# Recognition of an Endonuclease Surface by a Two-Helix Minibinder

The target is an endonuclease.

Target sequence: MNSKSSTRKRALKAGYRSGLEEQTAKDLKKREVPFSYEERKIKWLDSKIRTYTPDFELPNGVIIETKGRFVAADRRKHLEIKKQFGDKYDIRFVFTNSKAKLYKGAKSSYADWCNKHGFLYADKTIPEEWLNE

Starting binder sequence: QSLRDQMEQLQILLRVAKAQKVALKADLASLQARLAALGGNSPRLKRMIRDTKAQIRNIKRIIREIKRMMADVARRQ

In silico complex, binder last:
């Protein structure tokens, strides 16, 4: 089976940045769900105007962000974007493993963080419910 | 990304920036009052005031930048 390095190389050849992005795109195509990839640009304030580019946007407006690793910088960014744009943009996470810990030695997981801060998330694939909303 | 969507995004960003400016100006007023109560004799409060003024200048610059972006979007519609 493919290693992480081999999986990433295949994703890049297919026009994606990670194996999880490629799998998510393939899943959407197989389920016949049209989507945009990296078309949405969200300008936000962080001591200057910054641009966040979500991975996918679904036809119903749900934005999907796929994450293998969810580091502190990512978490701070998404908290601030939700504070500024939570009423306009619905950003949800698809993790490789939401039970992964926030950092080495942490008690809390990505899932715990999402629950605490009001983010919807799933593992591996986009829930059918999200597609039908 | 449509021009309508870009304008909506910029309108939200402008409201956020203006709210941050109001909060910073309130902070500045509070710091200035505290410094005055100490007879102007607090290097720490002087540093905080200087930093807050810099943040106000920065948010004003950001507001102008947002307004220029909005004008550009409006011309392209």
């Amino acid at each position: 089976m493919n290693s992480k390095s081999s999986t990433r190389k295949r994703a890049l050849k297919a026009g994606y940045r990670s194996g999880l992005e490629e799998q998510t795109a393939k899943d959407l195509k197989k389920r016949e769900v049209p989507f945009s990839y990296e078309e949405r640009k969200i300008k936000w304030l962080d001591s200057k105007i910054r641009t966040y580019t979500p991975d996918f946007e679904l036809p119903n407006g749900v934005i999907i962000e796929t994450k293998g690793r969810f580091v502190a910088a990512d978490r701070r960014k998404h908290l601030e974007i939700k504070k500024q744009f939570g009423d306009k943009y619905d950003i949800r996470f698809v993790f490789t493993n939401s039970k992964a810990k926030l950092y080495k030695g942490a008690k809390s997981s990505y899932a715990d963080w999402c629950n605490k801060h009001g983010f919807l998330y799933a593992d591996k694939t986009i829930p059918e419910e999200w597609l039908n909303e | 990304q449509s021009l309508r969507d870009q304008m909506e995004q910029l309108q939200i960003l402008l409201r956020v920036a203006k709210a941050q400016k109001v909060a910073l100006k309130a902070d500045l007023a509070s710091l200035q009052a505290r410094l005055a109560a100490l007879g102007g004799n607090s290097p720490r409060l002087k540093r905080m005031i200087r930093d807050t003024k810099a943040q106000i200048r920065n948010i004003k610059r950001i507001i102008r930048e947002i307004k220029r972006m909005m004008a550009d979007v409006a011309r392209r519609q």

All structures and effects described here were computed from modelled interfaces, not measured by experiment.

## The middle of helix 2

The starting design is the first baseline, and its predicted placement on the target is too uncertain for any residue's contacts to be trusted. The first step is p.Ile62His, in the binder's second helix. It exchanges a greasy, branched side chain for a polar ring. The mutation is disfavored by the calculation, and the baseline stays as it was. The variant's placement is equally uncertain, so no contact explains the result. A likely reason is that histidine gives up some of isoleucine's nonpolar surface.

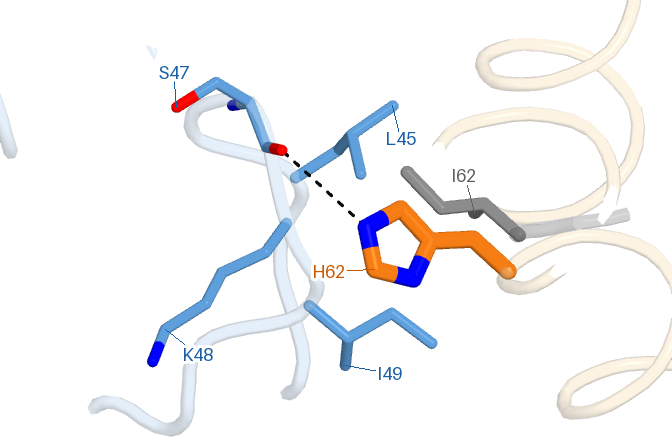
Close-up of p.Ile62His, with the old side chain in gray, the new one in orange and target residues Leu45, Ser47, Lys48 and Ile49 in blue. The close-ups each come from a single predicted structure, whose polar contacts are dashed; a bond that most other predictions lack is treated as absent in the text.

The next step is p.Glu65Gln, one helical turn further along. Glutamine is close to glutamate in size but carries no charge. The baseline again offers no dependable contact for the old residue. The calculation finds the change close to neutral, so it is not carried forward. In the variant, Gln65 lies against the target's Ile49, a modest contact that seems to bring little by itself.

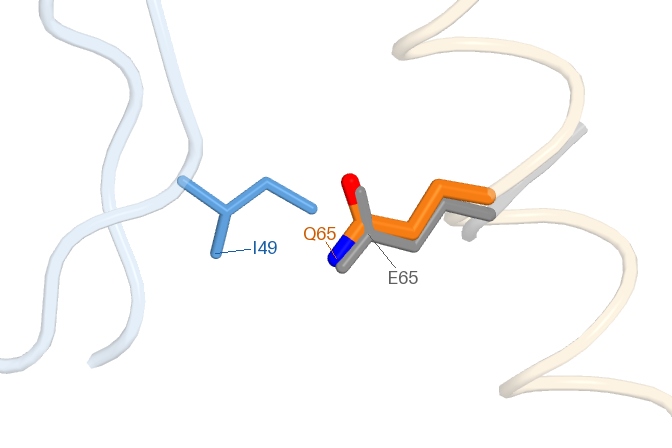
Close-up of p.Glu65Gln beside target residue Ile49.

## Both helices together

Now three mutations arrive at once: p.Asp5Ser/p.Gln9Val/p.Glu65Asp. The first two sit in helix 1 and the third in helix 2. Position 5 loses its negative charge, position 9 trades an amide for a small greasy group, and position 65 keeps its acid on a shorter chain. What the old residues touch remains unresolved. The combination is predicted to destabilize the complex, and the baseline is kept. The variant's contacts are unresolved too. Losing the acid at position 5 may matter against a target rich in lysine and arginine, but nothing here separates the three changes.

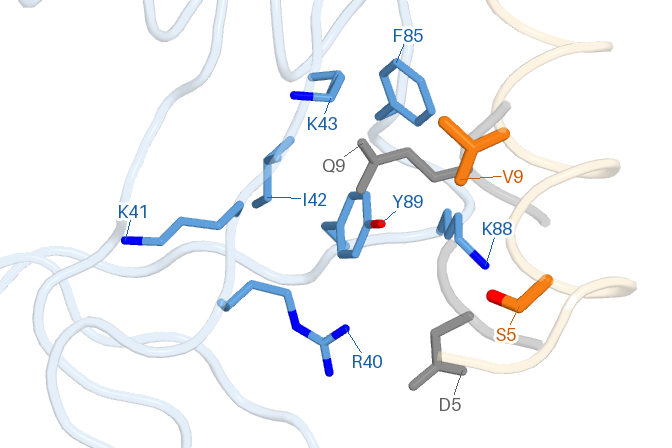
Close-up of p.Gln9Val and p.Asp5Ser, with target residues Arg40, Lys43, Phe85, Lys88 and Tyr89 among those drawn.

The following step, p.Leu13Lys/p.Ile62Leu/p.Ile66Phe, puts a positive charge into helix 1 and reshapes two greasy positions in helix 2. The baseline still gives no reliable contacts for any of them. The calculation disfavors the set, which is not adopted. No new contact can be read with confidence either. Lysine is a doubtful replacement for leucine near a positively charged target, though the two helix 2 changes could share the blame.

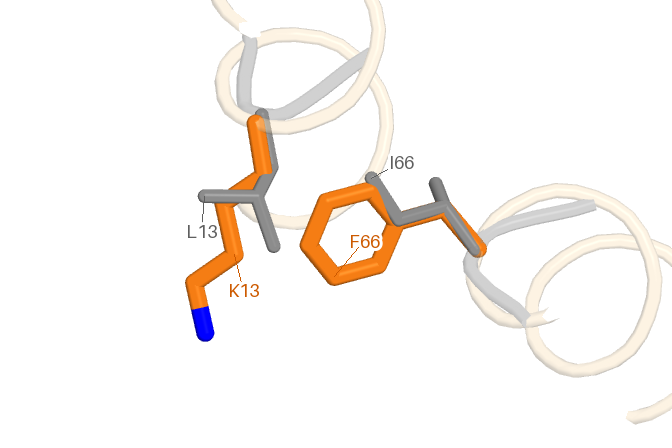
Close-up of p.Leu13Lys and p.Ile66Phe, with the old binder laid onto the new pose and no target residue close enough to be drawn.

Next comes p.Ile12Leu/p.Glu65Asp, a gentle pair: one greasy residue for another in helix 1, one acid for another in helix 2. Neither old residue has an assignable partner. The pair is predicted to leave the complex essentially unchanged, and the baseline stands. The new contacts are also unclear, but the result is in keeping with two swaps that preserve chemical character.

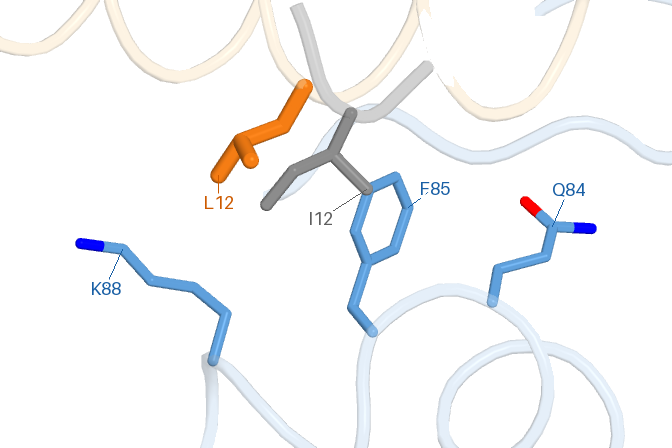
Close-up of p.Ile12Leu near target residues Gln84, Phe85 and Lys88.

Another triple follows: p.Asp5Glu/p.Leu13Met/p.Asn58His. It lengthens an acid, replaces leucine with a more flexible nonpolar chain, and puts a ring where helix 2 had a compact amide. The old contacts remain uncertain. The set is disfavored by the calculation and set aside. With the variant's contacts equally uncertain, the cause stays open. Position 5 keeps its charge, so the other two mutations are perhaps the likelier source.

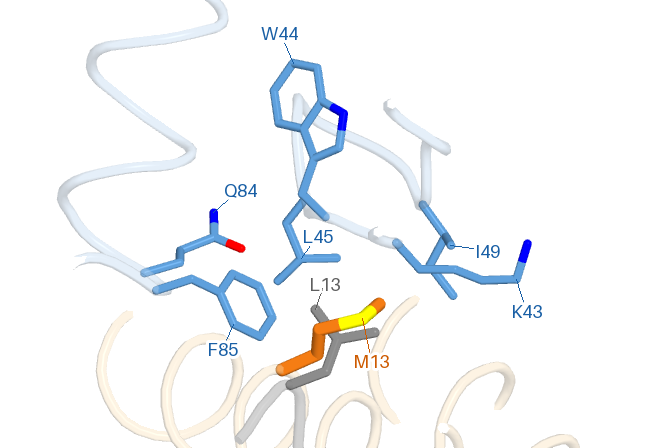
Close-up of p.Leu13Met, with target residues Lys43, Trp44, Leu45 and Phe85 among those drawn.

The baseline is then tested with p.Ile12Asn/p.Ala17Asn/p.Met69Gln, which makes three nonpolar positions polar, two in helix 1 and one in helix 2. None has a dependable contact beforehand. The triple is predicted to destabilize the complex, so it is not kept. No contact can be assigned afterwards. Loss of nonpolar surface is a reasonable shared explanation, although the individual contributions are unknown.

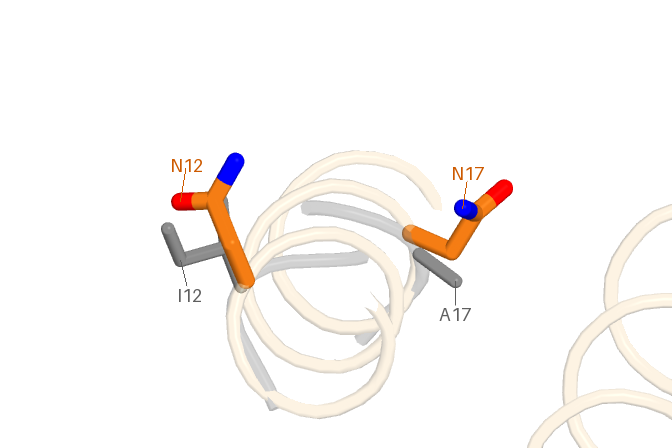
Close-up of p.Ile12Asn and p.Ala17Asn, with the old binder laid onto the new pose and no target residue close enough to be drawn.

The next step, p.Gln9Asn/p.Glu65Gln, shortens an amide in helix 1 and neutralizes an acid in helix 2. The old residues still have no trustworthy partners. This pair is favored by the calculation and becomes the new baseline. Asn9 now hydrogen-bonds to the backbone of the target's Lys43 and rests against that residue, while Gln65 lies against Ile49. Since p.Glu65Gln alone is nearly neutral, the shorter amide at position 9 probably matters, alone or in partnership with Gln65.

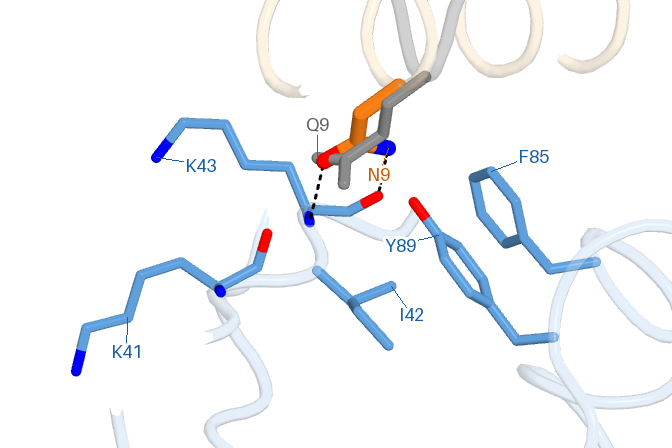
Close-up of p.Gln9Asn, with target residues Lys41, Lys43, Phe85 and Tyr89 among those drawn.

## Position 58 and the loop between the helices

A single mutation in helix 2 comes next: p.Asn58Tyr. In the baseline, Asn58 hydrogen-bonds to the backbone of the target's Ser47. Tyrosine replaces this small amide with a large aromatic ring. The change is strongly disfavored by the calculation, and Asn58 stays. The predicted placement becomes unreliable, leaving no contact to assign to Tyr58. The likely reason is size: the ring is too bulky for the space that asparagine occupies.

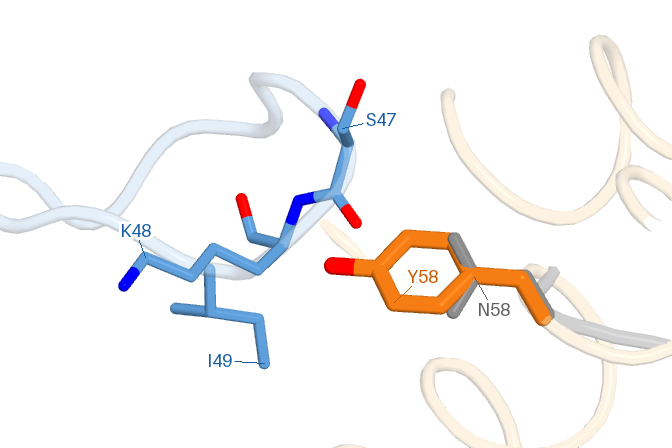
Close-up of p.Asn58Tyr, with the variant laid onto the earlier design's pose near target residues Ser47, Lys48 and Ile49.

Attention moves to p.Ser42Asp, in the loop joining the two helices. Ser42 makes no lasting contact with the target, and the mutation brings in a negative charge. It is predicted to stabilize the complex by a large margin and is carried forward. Yet Asp42 makes no lasting target contact either, so the contacts do not explain the gain. A general attraction between the new charge and a target rich in positive residues is possible, but unproven.

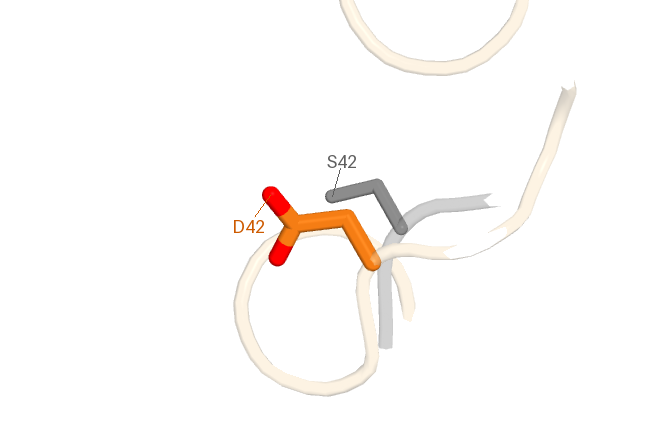
Close-up of p.Ser42Asp, where no target residue is close enough to be drawn.

## The charged face of helix 1

The step p.Asp5Glu/p.Val16Ile/p.Met48Gln extends an acid and enlarges a greasy residue in helix 1, and makes a helix 2 position polar. In the baseline, Asp5 forms a salt bridge with the target's Arg40, Val16 lies against Leu45 and Gln84, and Met48 has no steady partner. The calculation favors the triple, which becomes the baseline. Glu5 keeps the salt bridge, Ile16 keeps only Gln84, and Gln48 remains without a partner. Nearby, Asn9 leaves Lys43 for Phe85 and hydrogen bonds to Lys88 and Tyr89, while Ile12 loses its contact with Lys88. The rearrangement around Asn9 may contribute, but no single mutation can take the credit.

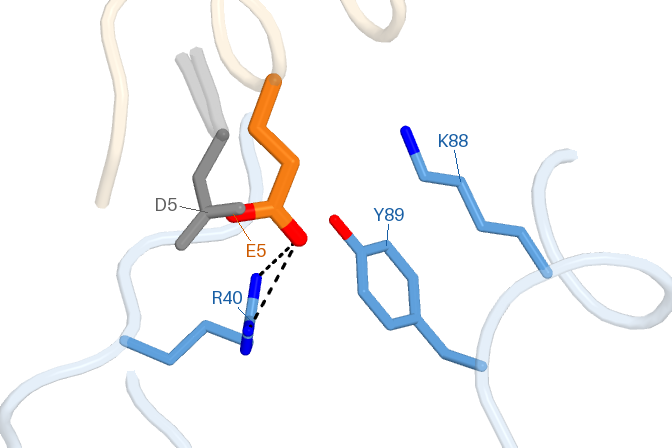
Close-up of p.Asp5Glu beside target residues Arg40, Lys88 and Tyr89.

Position 5 is then examined alone with p.Glu5Ala, which removes both the charge and most of the side chain that bridges to Arg40. The mutation is predicted to destabilize the complex, and Glu5 is retained. Ala5 comes only marginally near Arg40. Asn9 swings back to Lys43, giving up Phe85, Lys88 and Tyr89, and Ile12 regains Lys88. Loss of the salt bridge is the simplest explanation, with the shift of Asn9 a possible second part.

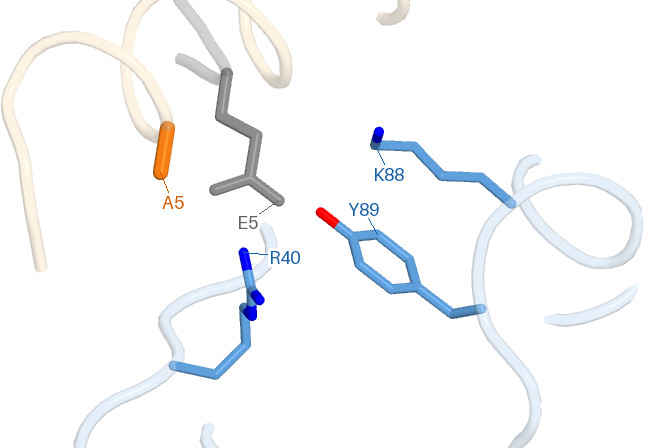
Close-up of p.Glu5Ala beside target residues Arg40, Lys88 and Tyr89.

Next is p.Glu8Tyr/p.Ile62Ser. Glu8, in helix 1, forms a salt bridge with the target's Lys88; Ile62, in helix 2, rests against Leu45 and Ile49. The pair is strongly disfavored by the calculation and is rejected. Tyr8 has only a glancing contact with Lys88. Ser62 gains a hydrogen bond to the backbone of Ser47 and still meets Ile49, but loses Leu45. Glu5 picks up a salt bridge with Lys88, while Gln1 and Asn58 lose their hydrogen bonds to the backbones of Lys41 and Ser47. The new polar contacts apparently fail to repay the lost charge pairing and greasy surface, though the two mutations cannot be weighed separately.

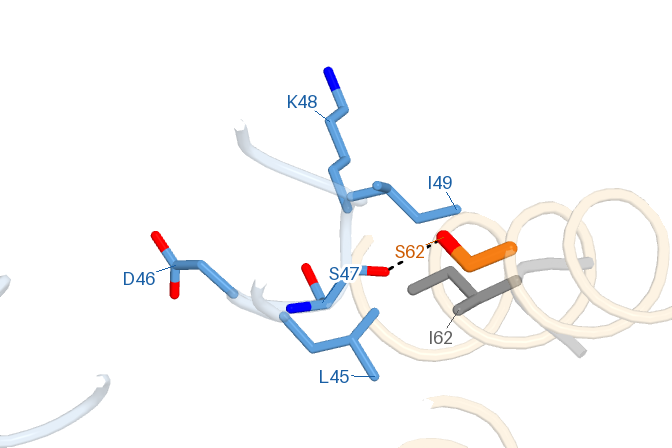
Close-up of p.Ile62Ser, with target residues Leu45, Ser47, Lys48 and Ile49 among those drawn.

## The binder's first residue and the nonpolar contacts

The step p.Gln1Met/p.Arg61Gln/p.Met69Gln touches the leading loop and helix 2. Gln1 hydrogen-bonds to the backbone of the target's Lys41, Arg61 only grazes Ser47, and Met69 lies along Lys43. The calculation disfavors the triple, and the baseline remains. Met1 makes only slight contacts, Gln61 makes no lasting one, and Gln69 hydrogen-bonds to Lys43. Leu13 and Ile16 gain Leu45, but Ile62 loses it, and Gln65 and Ile66 lose Ile49. Methionine's inability to replace the amide's hydrogen bond at position 1 is one plausible cost among several.

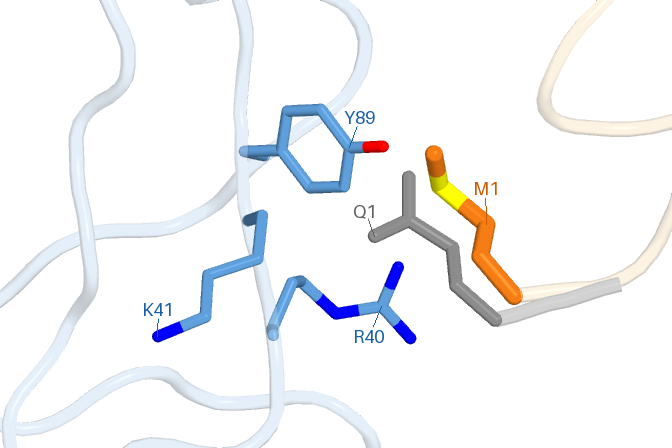
Close-up of p.Gln1Met beside target residues Arg40, Lys41 and Tyr89.

Three acids are introduced next: p.Gln1Glu/p.Asn9Glu/p.Leu13Glu. Before the change, Gln1 bonds to the Lys41 backbone, Asn9 contacts Phe85, Lys88 and Tyr89, and Leu13 lies against Lys43, Trp44 and Phe85. The set is predicted to destabilize the complex severely and is discarded. Its placement is too uncertain to assign new contacts. Despite the target's positive charge, an acid probably suits Leu13's partly aromatic surroundings poorly; the other two mutations may also do harm.

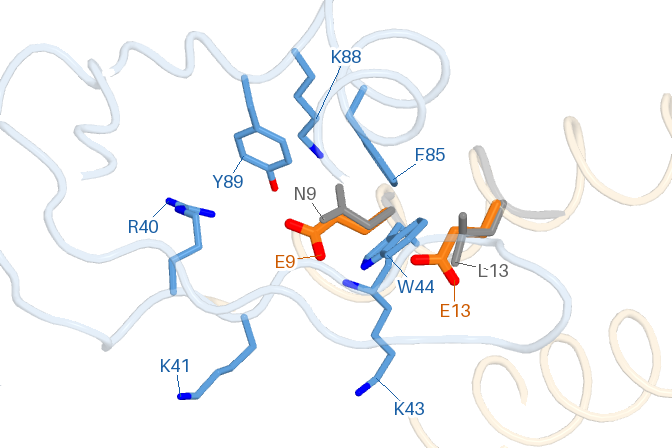
Close-up of p.Leu13Glu and p.Asn9Glu, with the variant laid onto the earlier design's pose near target residues Lys43, Trp44, Phe85, Lys88 and Tyr89.

The step p.Gln1Asn/p.Gln20Arg/p.Ile66Leu alters the leading loop and both helices. Gln1 bonds to the Lys41 backbone, Gln20 has a faint contact with Leu45, and Ile66 rests against Ile49. The calculation favors the triple, and it becomes the baseline. Asn1 keeps the hydrogen bond and Leu66 keeps Ile49, while Arg20 settles firmly against Leu45, which Ile16 now reaches as well. Arginine's long chain may supply the useful extra contact, but the benefit belongs to the set.

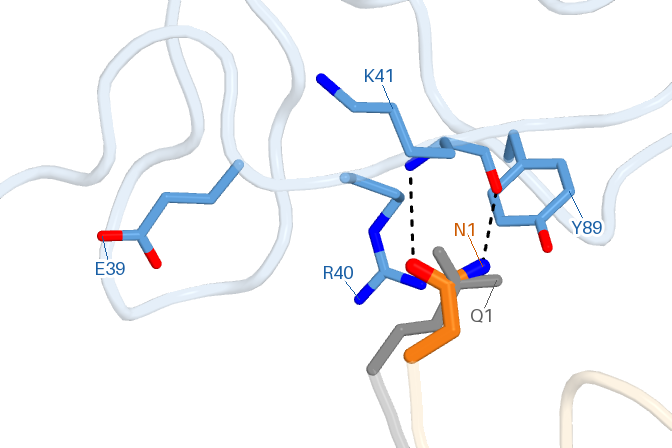
Close-up of p.Gln1Asn beside target residues Glu39, Arg40, Lys41 and Tyr89.

From this baseline comes p.Asn1Gln/p.Arg20Ile/p.Val22Ala. Asn1 bonds to the Lys41 backbone, Arg20 covers part of Leu45, and Val22 has no steady target contact. The combination is disfavored by the calculation, so the baseline is unchanged. Gln1 preserves its hydrogen bond, Ile20 loses Leu45, and Ala22 remains without a partner. Leu13 gains Leu45 while Ile62 loses it. The shorter isoleucine's lost contact is a likely contributor, not an isolated cause.

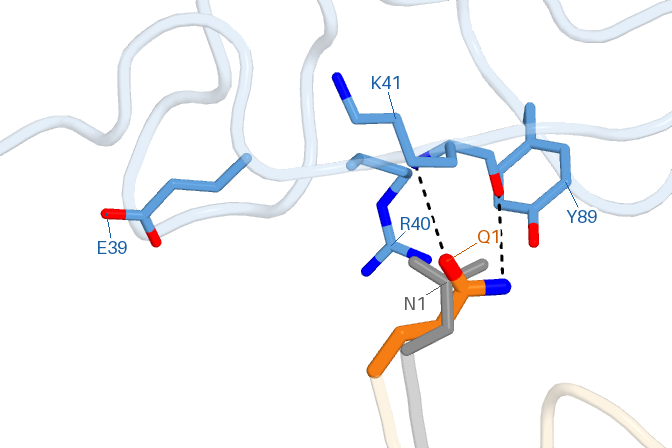
Close-up of p.Asn1Gln beside target residues Glu39, Arg40, Lys41 and Tyr89.

## The assembled interface

The best design is therefore the one carrying p.Gln1Asn/p.Gln20Arg/p.Ile66Leu on top of the earlier accepted mutations. It is predicted to be far better than the starting design, and its modelled placement is confident.

Final binder sequence: NSLREQMENLQILLRIAKARKVALKADLASLQARLAALGGNDPRLKRQIRDTKAQIRNIKRIIRQLKRMMADVARRQ

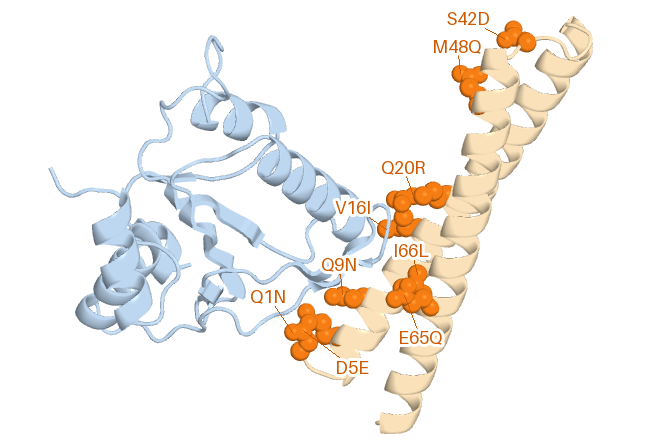
The whole final complex, with the target in pale blue, the binder in pale orange and the side chains that differ from the start as orange spheres.

## What this target wants from a binder

The predictions favor a binder that pairs acids with the target's basic residues and keeps a greasy strip against its strands. At position 5, an acid suits Arg40; alanine alone is disfavored there. Glu8 pairs with Lys88, and its replacement by tyrosine was tested only alongside another mutation.

Amides serve where compact polar contacts are needed. Asn58 reaches the Ser47 backbone, and tyrosine there is strongly disfavored. Asn9 reaches Lys88 and Tyr89, while valine and glutamate appear only in losing combinations. At position 1, both asparagine and glutamine can reach the Lys41 backbone.

Leu13, Ile16, Ile62, Leu66 and Met69 form the main nonpolar contacts, with Ile12 against Phe85 and Arg20 along Leu45. Histidine at position 62 is disfavored by itself. Polar or charged replacements at 12, 13 and 69 look unwise, but those warnings come from combined mutations. Position 65 is more forgiving: glutamine alone is nearly neutral.

Finally, Asp42 is worth keeping although it touches nothing on the target. Its large predicted benefit is a reminder that visible contacts do not account for everything.